Client: What is the target, and where does the binder sit?

Consultant: It is a tetratricopeptide repeat protein from Phycisphaerae. The site spans several helices and adjoining loops, mixing aromatic, aliphatic and charged side chains.

Client: The target sequence, possibly a single domain, is MSERIEQLQKLLETDPNDPFCLYGLAQEYGKEDDHEQAVAWYDRTLEADANYCYAYYHKAKSLDELDRTEEARETLERGIERAQAVGDEKALGELAGYLDALT

The starting design, a 66-residue minibinder, is SEPPPSLEELLEAARLLKKYAREEIEEMRRDPEVGSFAIEDAKFNHEERLAPIIAALERRIEEAAQ

Predicted complex (target, then binder):
């Protein structure tokens, strides 16, 4: 278990819905190729902040690694909607580019 | 040895996470295979979001000492 996971878990003990910590955990599990856990923690992130646009991108990437490509496409479509709504043009471009590659 | 983390332990955790994020970003900058999207994601989602967390913990510790 990485030291980052340990420190993030400490912060979560006092703020269990902090999107920063939830996203950080998802990223650490993804780095370890534990894509099932990564997806679960990205879901927790998006429950806490549905506009966490980069979480849609990385959740879709982990779903694709698990051969859950239909779910990956759906995730990217939702991320595109949210990126458009908040005006995050960089996330929008990355999400749209990845969706195009999967389609 | 308290079961929940103290404010000081939480501050140390946040400072360590910021240090780790900065070190990772510096490694990414040295790697020509790493594009700007990954670096910007790491800066925003790992380093920059820790600054207000650290500031809030510092304020809570100062208030508890009064």
């Amino acid at each position: 278990m990485s030291e980052r996971i340990e420190q993030l878990q400490k912060l979560l003990e006092t703020d269990p819905n902090d999107p920063f910590c939830l996203y950080g955990l998802a990223q650490e599990y993804g780095k370890e190729d534990d894509h099932e856990q990564a997806v679960a923690w990205y879901d927790r992130t998006l429950e806490a902040d549905a506009n966490y646009c980069y979480a849609y991108y990385h959740k879709a990437k982990s779903l694709d690694e698990l051969d859950r490509t239909e779910e990956a496409r759906e995730t990217l479509e939702r991320g595109i909607e949210r990126a458009q709504a908040v005006g995050d043009e960089k996330a929008l471009g990355e999400l749209a580019g990845y969706l195009d590659a999967l389609t | 040895s308290e079961p929940p983390p103290s404010l000081e332990e939480l501050l140390e955790a946040a400072r360590l996470l910021k240090k780790y994020a900065r070190e990772e970003i510096e490694e990414m900058r040295r790697d020509p295979e790493v594009g700007s999207f990954a670096i910007e994601d790491a800066k925003f989602n790992h380093e920059e979001r820790l600054a207000p967390i650290i500031a809030a913990l510092e304020r809570r510790i100062e208030e508890a000492a009064q």

What are your answers based on?

Consultant: Structures and binding outcomes alike are computed, not measured. Each variant mutates the working design, the best binder so far, and is compared with it.

Client: Take E24->K with N45->A. E24 on the binder's first helix forms salt bridges with target R4 and K31; N45 on the second touches target Y23 and hydrogen-bonds to Y52. Is this version a better binder?

Consultant: No, it is predicted to be far poorer, with no reliable placement on the target. Lysine facing two positive residues may be repelled, though the mutations' effects cannot be separated here.

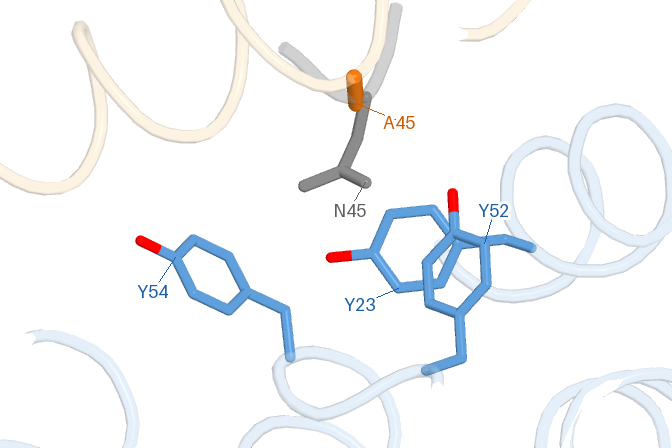
N45->A near target Y23, Y52 and Y54, overlaid on the earlier pose, with the old side chain gray, the new one orange and target residues blue. The close-ups each come from a single predicted structure, whose polar contacts are dashed; the text follows the consensus of the predictions, so the two can differ.

Client: Is E24->L alone, replacing that same salt-bridging glutamate, an improvement?

Consultant: No, the prediction is a large step backward, again without a dependable pose. A greasy side chain probably suits the charged surroundings of target R4 and K31 poorly.

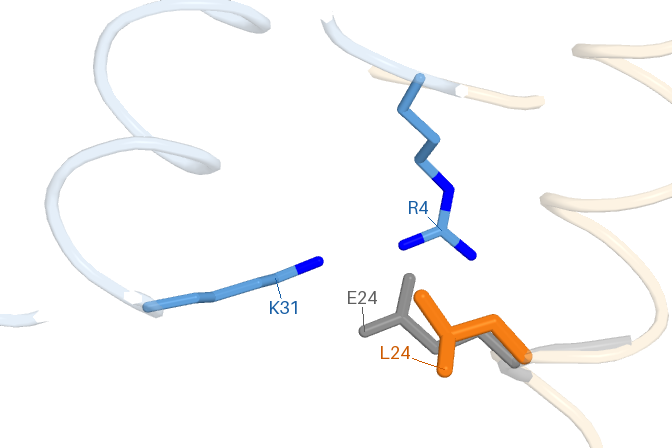
E24->L beside target R4 and K31, overlaid on the earlier pose.

Client: A38, on the second helix, has no consistent target contact. Does A38->Y give the target a stronger partner?

Consultant: Yes, a stronger one in the prediction. The tyrosine rests against target H58, likely covering surface that alanine cannot reach, and binder L17 picks up target L11. Y38 joins the working design.

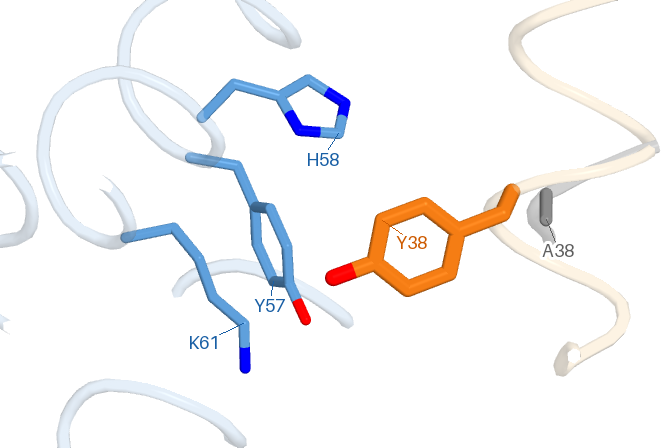
A38->Y with target Y57, H58 and K61.

Client: On the first helix, L17 lies against target R4, Q7, L8 and L11, while Y20 touches R4 and hydrogen-bonds to E3. Do L17->M and Y20->K make a better binder?

Consultant: No, a much poorer one is predicted, and its position is uncertain. Lysine may repel target R4, and flexible methionine may fit less snugly than leucine; either could be responsible.

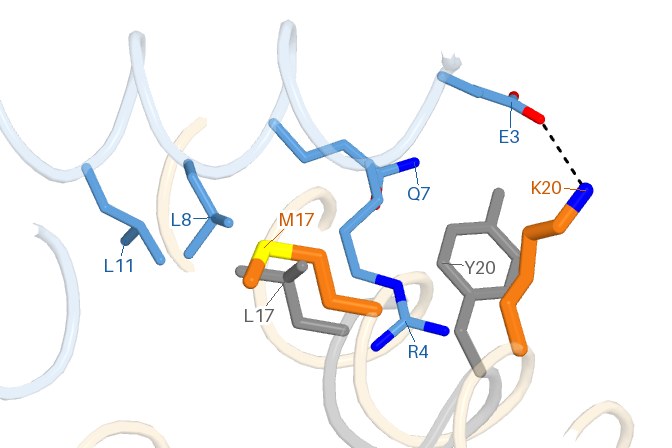
L17->M and Y20->K with target E3, R4, Q7, L8 and L11.

Client: Is L10->V with D41->V an improvement? L10 contacts target L11 and T14. D41, on the second helix, hydrogen-bonds to target Y23, Q27 and H58 and touches Y54.

Consultant: No, it is a major predicted setback, with no trustworthy pose. Valine's side chain cannot make those hydrogen bonds, a plausible cause, although shortening L10 may also matter.

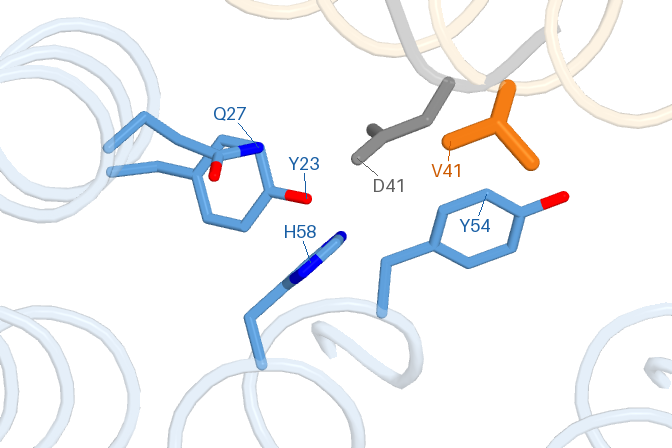
D41->V among target Y23, Q27, Y54 and H58, overlaid on the earlier pose.

Client: N45 contacts target Y23 and Y52, and I53, farther along that helix, touches F20. Do N45->A and I53->K give a stronger partner?

Consultant: Yes, a stronger one is expected. A45 meets target F20, while K53 lies along L11 and forms salt bridges with D15 and D18. Binder R49 also pairs with target D49, and binder A14 reaches target L11. Lysine seems well matched, offering a hydrocarbon stem to the leucine and a positive tip to the acidic loop, but the credit is shared. Both mutations stay.

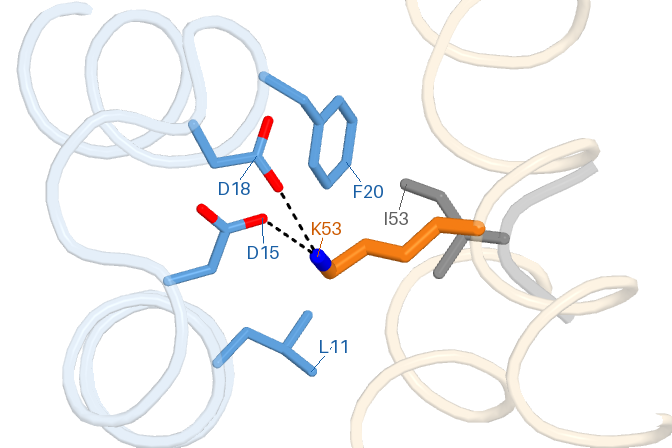
I53->K with target L11, D15, D18 and F20.

Client: E9 only grazes target K10, and Y20 still contacts E3 and R4. Is the version with E9->R and Y20->R a better binder?

Consultant: No, it is computed to be far poorer. R9 sits near target K10, and R20 presses against R4. Both bring positive charges together, so repulsion is a reasonable inference.

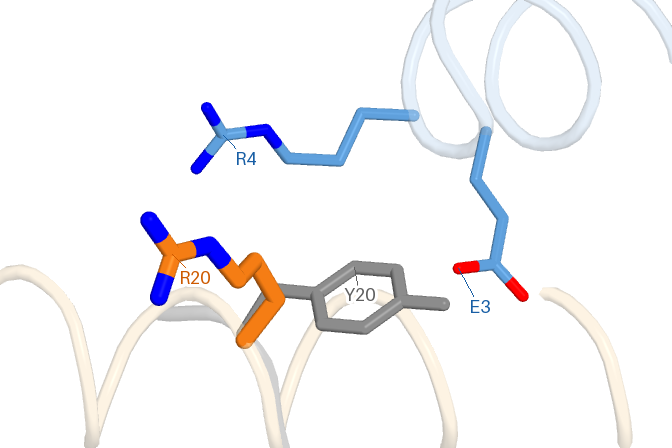
Y20->R with target E3 and R4.

Client: What about L16->A with E24->N? L16 touches target Q7, and E24 still bridges to R4 and K31. Is that an improvement?

Consultant: Yes, a predicted improvement, and both are carried forward. A16 scarcely reaches Q7 and N24 has no regular contact, while binder Y20 trades target E3 for a hydrogen bond to K31. The contacts do not really explain the gain. The E24 salt bridges appear dispensable here, perhaps because asparagine stays polar without adding positive charge.

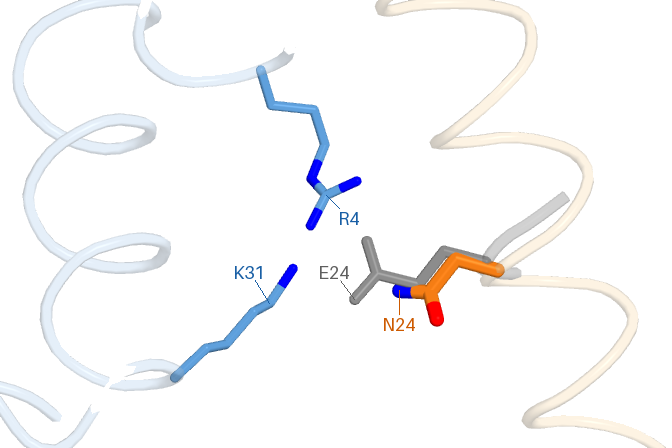
E24->N with target R4 and K31.

Client: On the second helix, F44 leans on target Y52 and Y54, and H46 now has no lasting contact. Do F44->K and H46->F give a stronger partner?

Consultant: Yes, the modelled partner is stronger. K44 keeps the contact with Y54 and adds a salt bridge to target D88, while F46 stays off the interface. The new charge pair is the visible explanation, though an indirect effect of F46 is possible. The working design takes both.

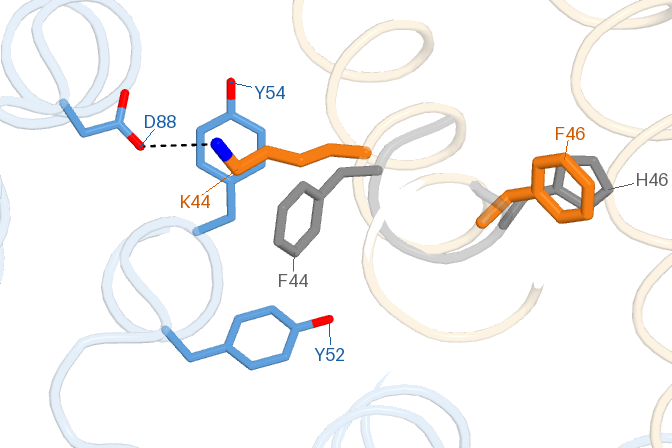
F44->K and H46->F with target Y52, Y54 and D88.

Client: A14 touches target L11, and K44 holds Y54 and D88. Do A14->Y and K44->R make a better binder?

Consultant: No, a poorer one is predicted. R44 keeps lysine's contacts, and Y14 retains L11 and adds a hydrogen bond to target D18. However, binder P5 loses target K10 and E13, and binder L10 loses K10. The bulky tyrosine may shift the first helix, though arginine could contribute.

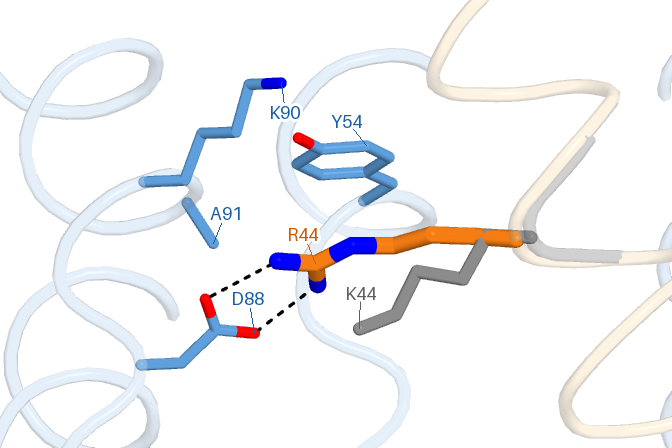
K44->R with target Y54, D88, K90 and A91.

Client: Is D41->T alone an improvement? The aspartate still hydrogen-bonds to target Y23, Q27 and H58 and touches Y54.

Consultant: No, it is a large step backward in the prediction. Threonine keeps only Y54, and the bridge from binder K44 to target D88 disappears too. This single mutation suggests that polarity is not enough: the site seems to need the carboxylate's charge and geometry.

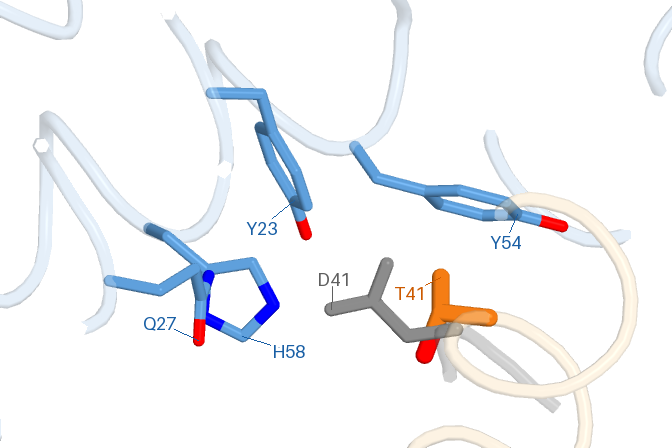
D41->T with target Y23, Q27, Y54 and H58.

Client: F37, on the second helix, nestles against target Y54, Y57 and E94, and A45 touches F20. Do F37->V and A45->F give a stronger partner?

Consultant: No, a far weaker one is expected. V37 keeps the same neighbors, and F45 reaches target F20, Y23 and G24, so the contacts alone do not account for it. Valine may underfill its space, or phenylalanine may crowd the helix.

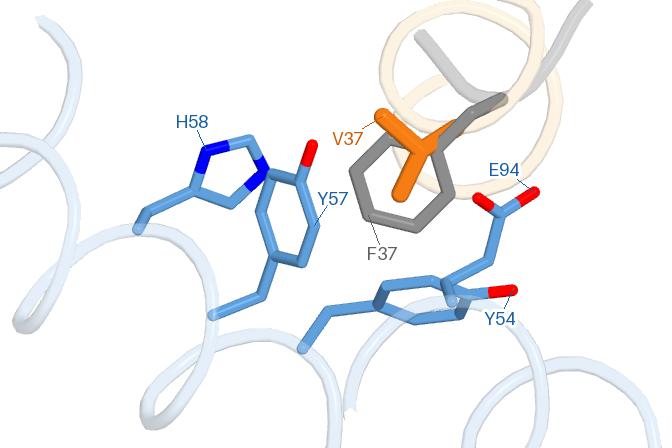
F37->V with target Y54, Y57, H58 and E94.

Client: Y38 rests on target H58. R49 lies against target F20 and Y52 and pairs with target D49. Is Y38->A with R49->E a better binder?

Consultant: No, it is modelled as much poorer. A38 loses H58, E49 keeps only F20, and binder K53 loses its bridge to target D15. Undoing the helpful tyrosine and placing an acid near target D49 probably both hurt.

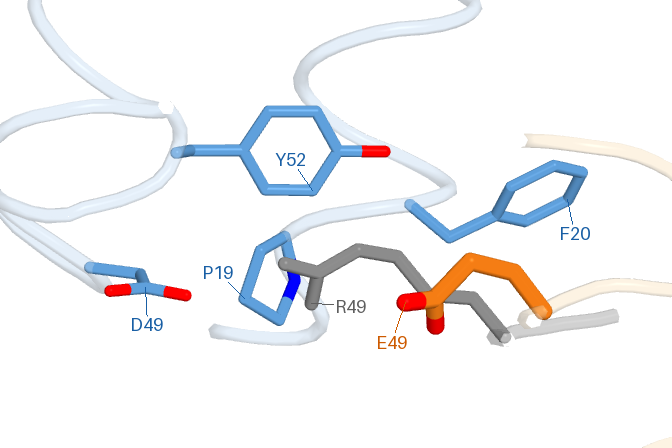
R49->E with target P19, F20, D49 and Y52.

Client: A14 contacts target L11, and L17 contacts R4, Q7 and L8. Are A14->S and L17->E an improvement?

Consultant: No, the predicted decline is steep. S14 hardly meets L11, and binder K53 loses it. E17 gains a salt bridge to target R4 but lies against L8, L11 and F20. Burying a charge among those hydrophobic residues likely costs more than the bridge repays, and serine may add to the loss.

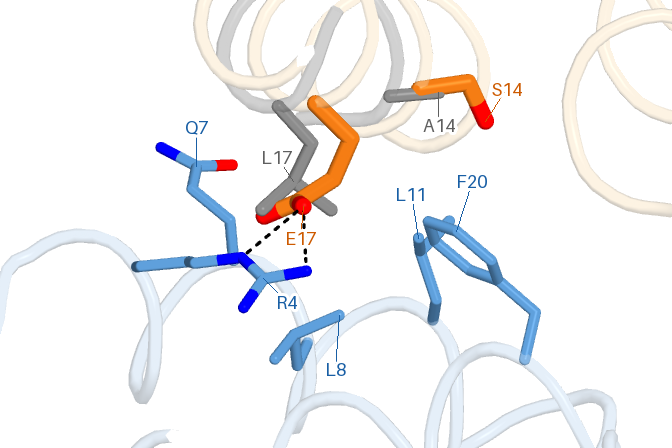
L17->E and A14->S with target R4, Q7, L8, L11 and F20.

Client: E9 just brushes target K10, while Y20 lies on R4 and hydrogen-bonds to K31. Do E9->W and Y20->Q give a stronger partner?

Consultant: No, a much weaker one is computed. W9 settles against target K10, but binder P5 and L10 lose that residue, and P5 also loses E13. Q20 keeps R4 without the bond to K31. Tryptophan may displace its neighbors, and glutamine lacks tyrosine's reach and flat face.

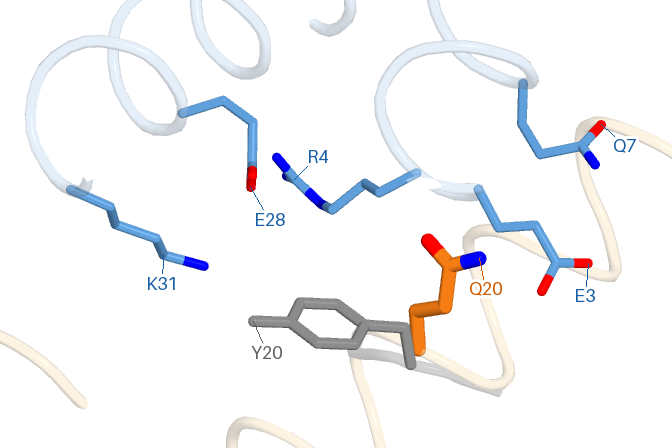
Y20->Q with target E3, R4, Q7, E28 and K31.

Client: Is F37->H with D41->Q a better binder? F37 sits against target Y54, Y57 and E94, and D41 bonds to Y23, Q27 and H58.

Consultant: No, it is predicted to be far poorer. H37 leaves both tyrosines, touching target K90 and E94, and Q41 keeps only Y54. Binder Y38 gains target Y57, but binder K44 loses Y54 and D88. The missing hydrogen bonds again look costly, possibly compounded by weaker aromatic packing.

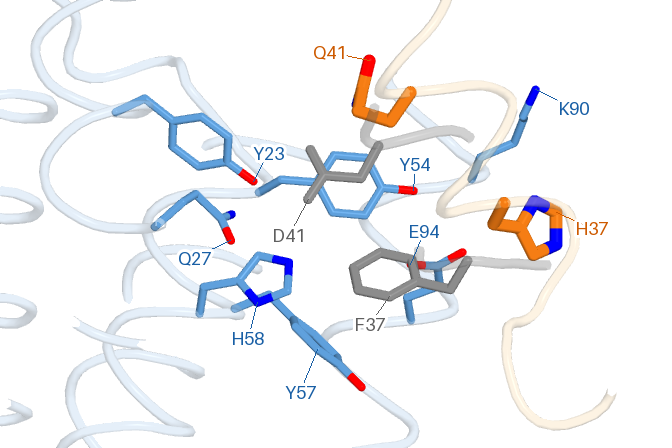
F37->H and D41->Q with target Y23, Q27, Y54, Y57, H58, K90 and E94.

Client: Which design is best overall?

Consultant: The one carrying L16->A, E24->N, A38->Y, F44->K, N45->A, H46->F and I53->K. It is predicted to bind far better than the start, with a confidently modelled interface.

Its sequence is SEPPPSLEELLEAARALKKYARENIEEMRRDPEVGSFYIEDAKKAFEERLAPKIAALERRIEEAAQ

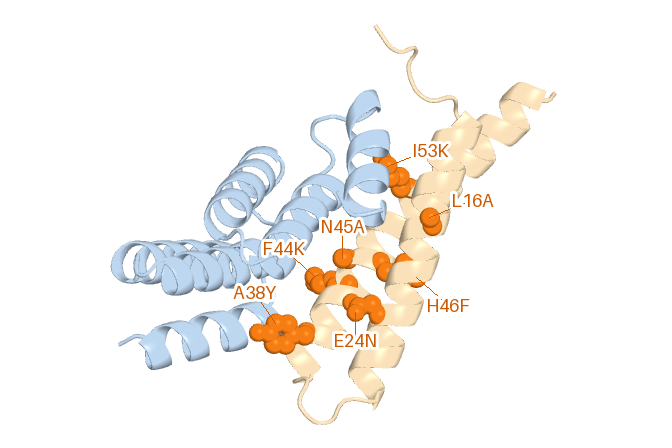
The whole final complex, with the target pale blue, the binder pale orange and side chains that differ from the start as orange spheres.

Client: So what does this target want from a binder?

Consultant: On the second helix, the predictions favor aspartate at 41, bonded to target Y23, Q27 and H58, and tyrosine at 38 against H58. Single mutations support both. Paired mutations suggest keeping phenylalanine at 37 by target Y54 and Y57, a small residue at 45, and long positive side chains near the target's acidic loops: K44 for D88, R49 for D49, and K53 for D15 and D18.

On the first helix, they favor hydrophobic L10, A14 and L17 along the patch around target L8 and L11, tyrosine at 20 by target R4 and K31, and a polar residue such as asparagine at 24. They disfavor positive charges facing target R4, K10 or K31, leucine at 24, acids at 17 or 49, and probably bulky rings at 9, 14 or 45, even when these add contacts.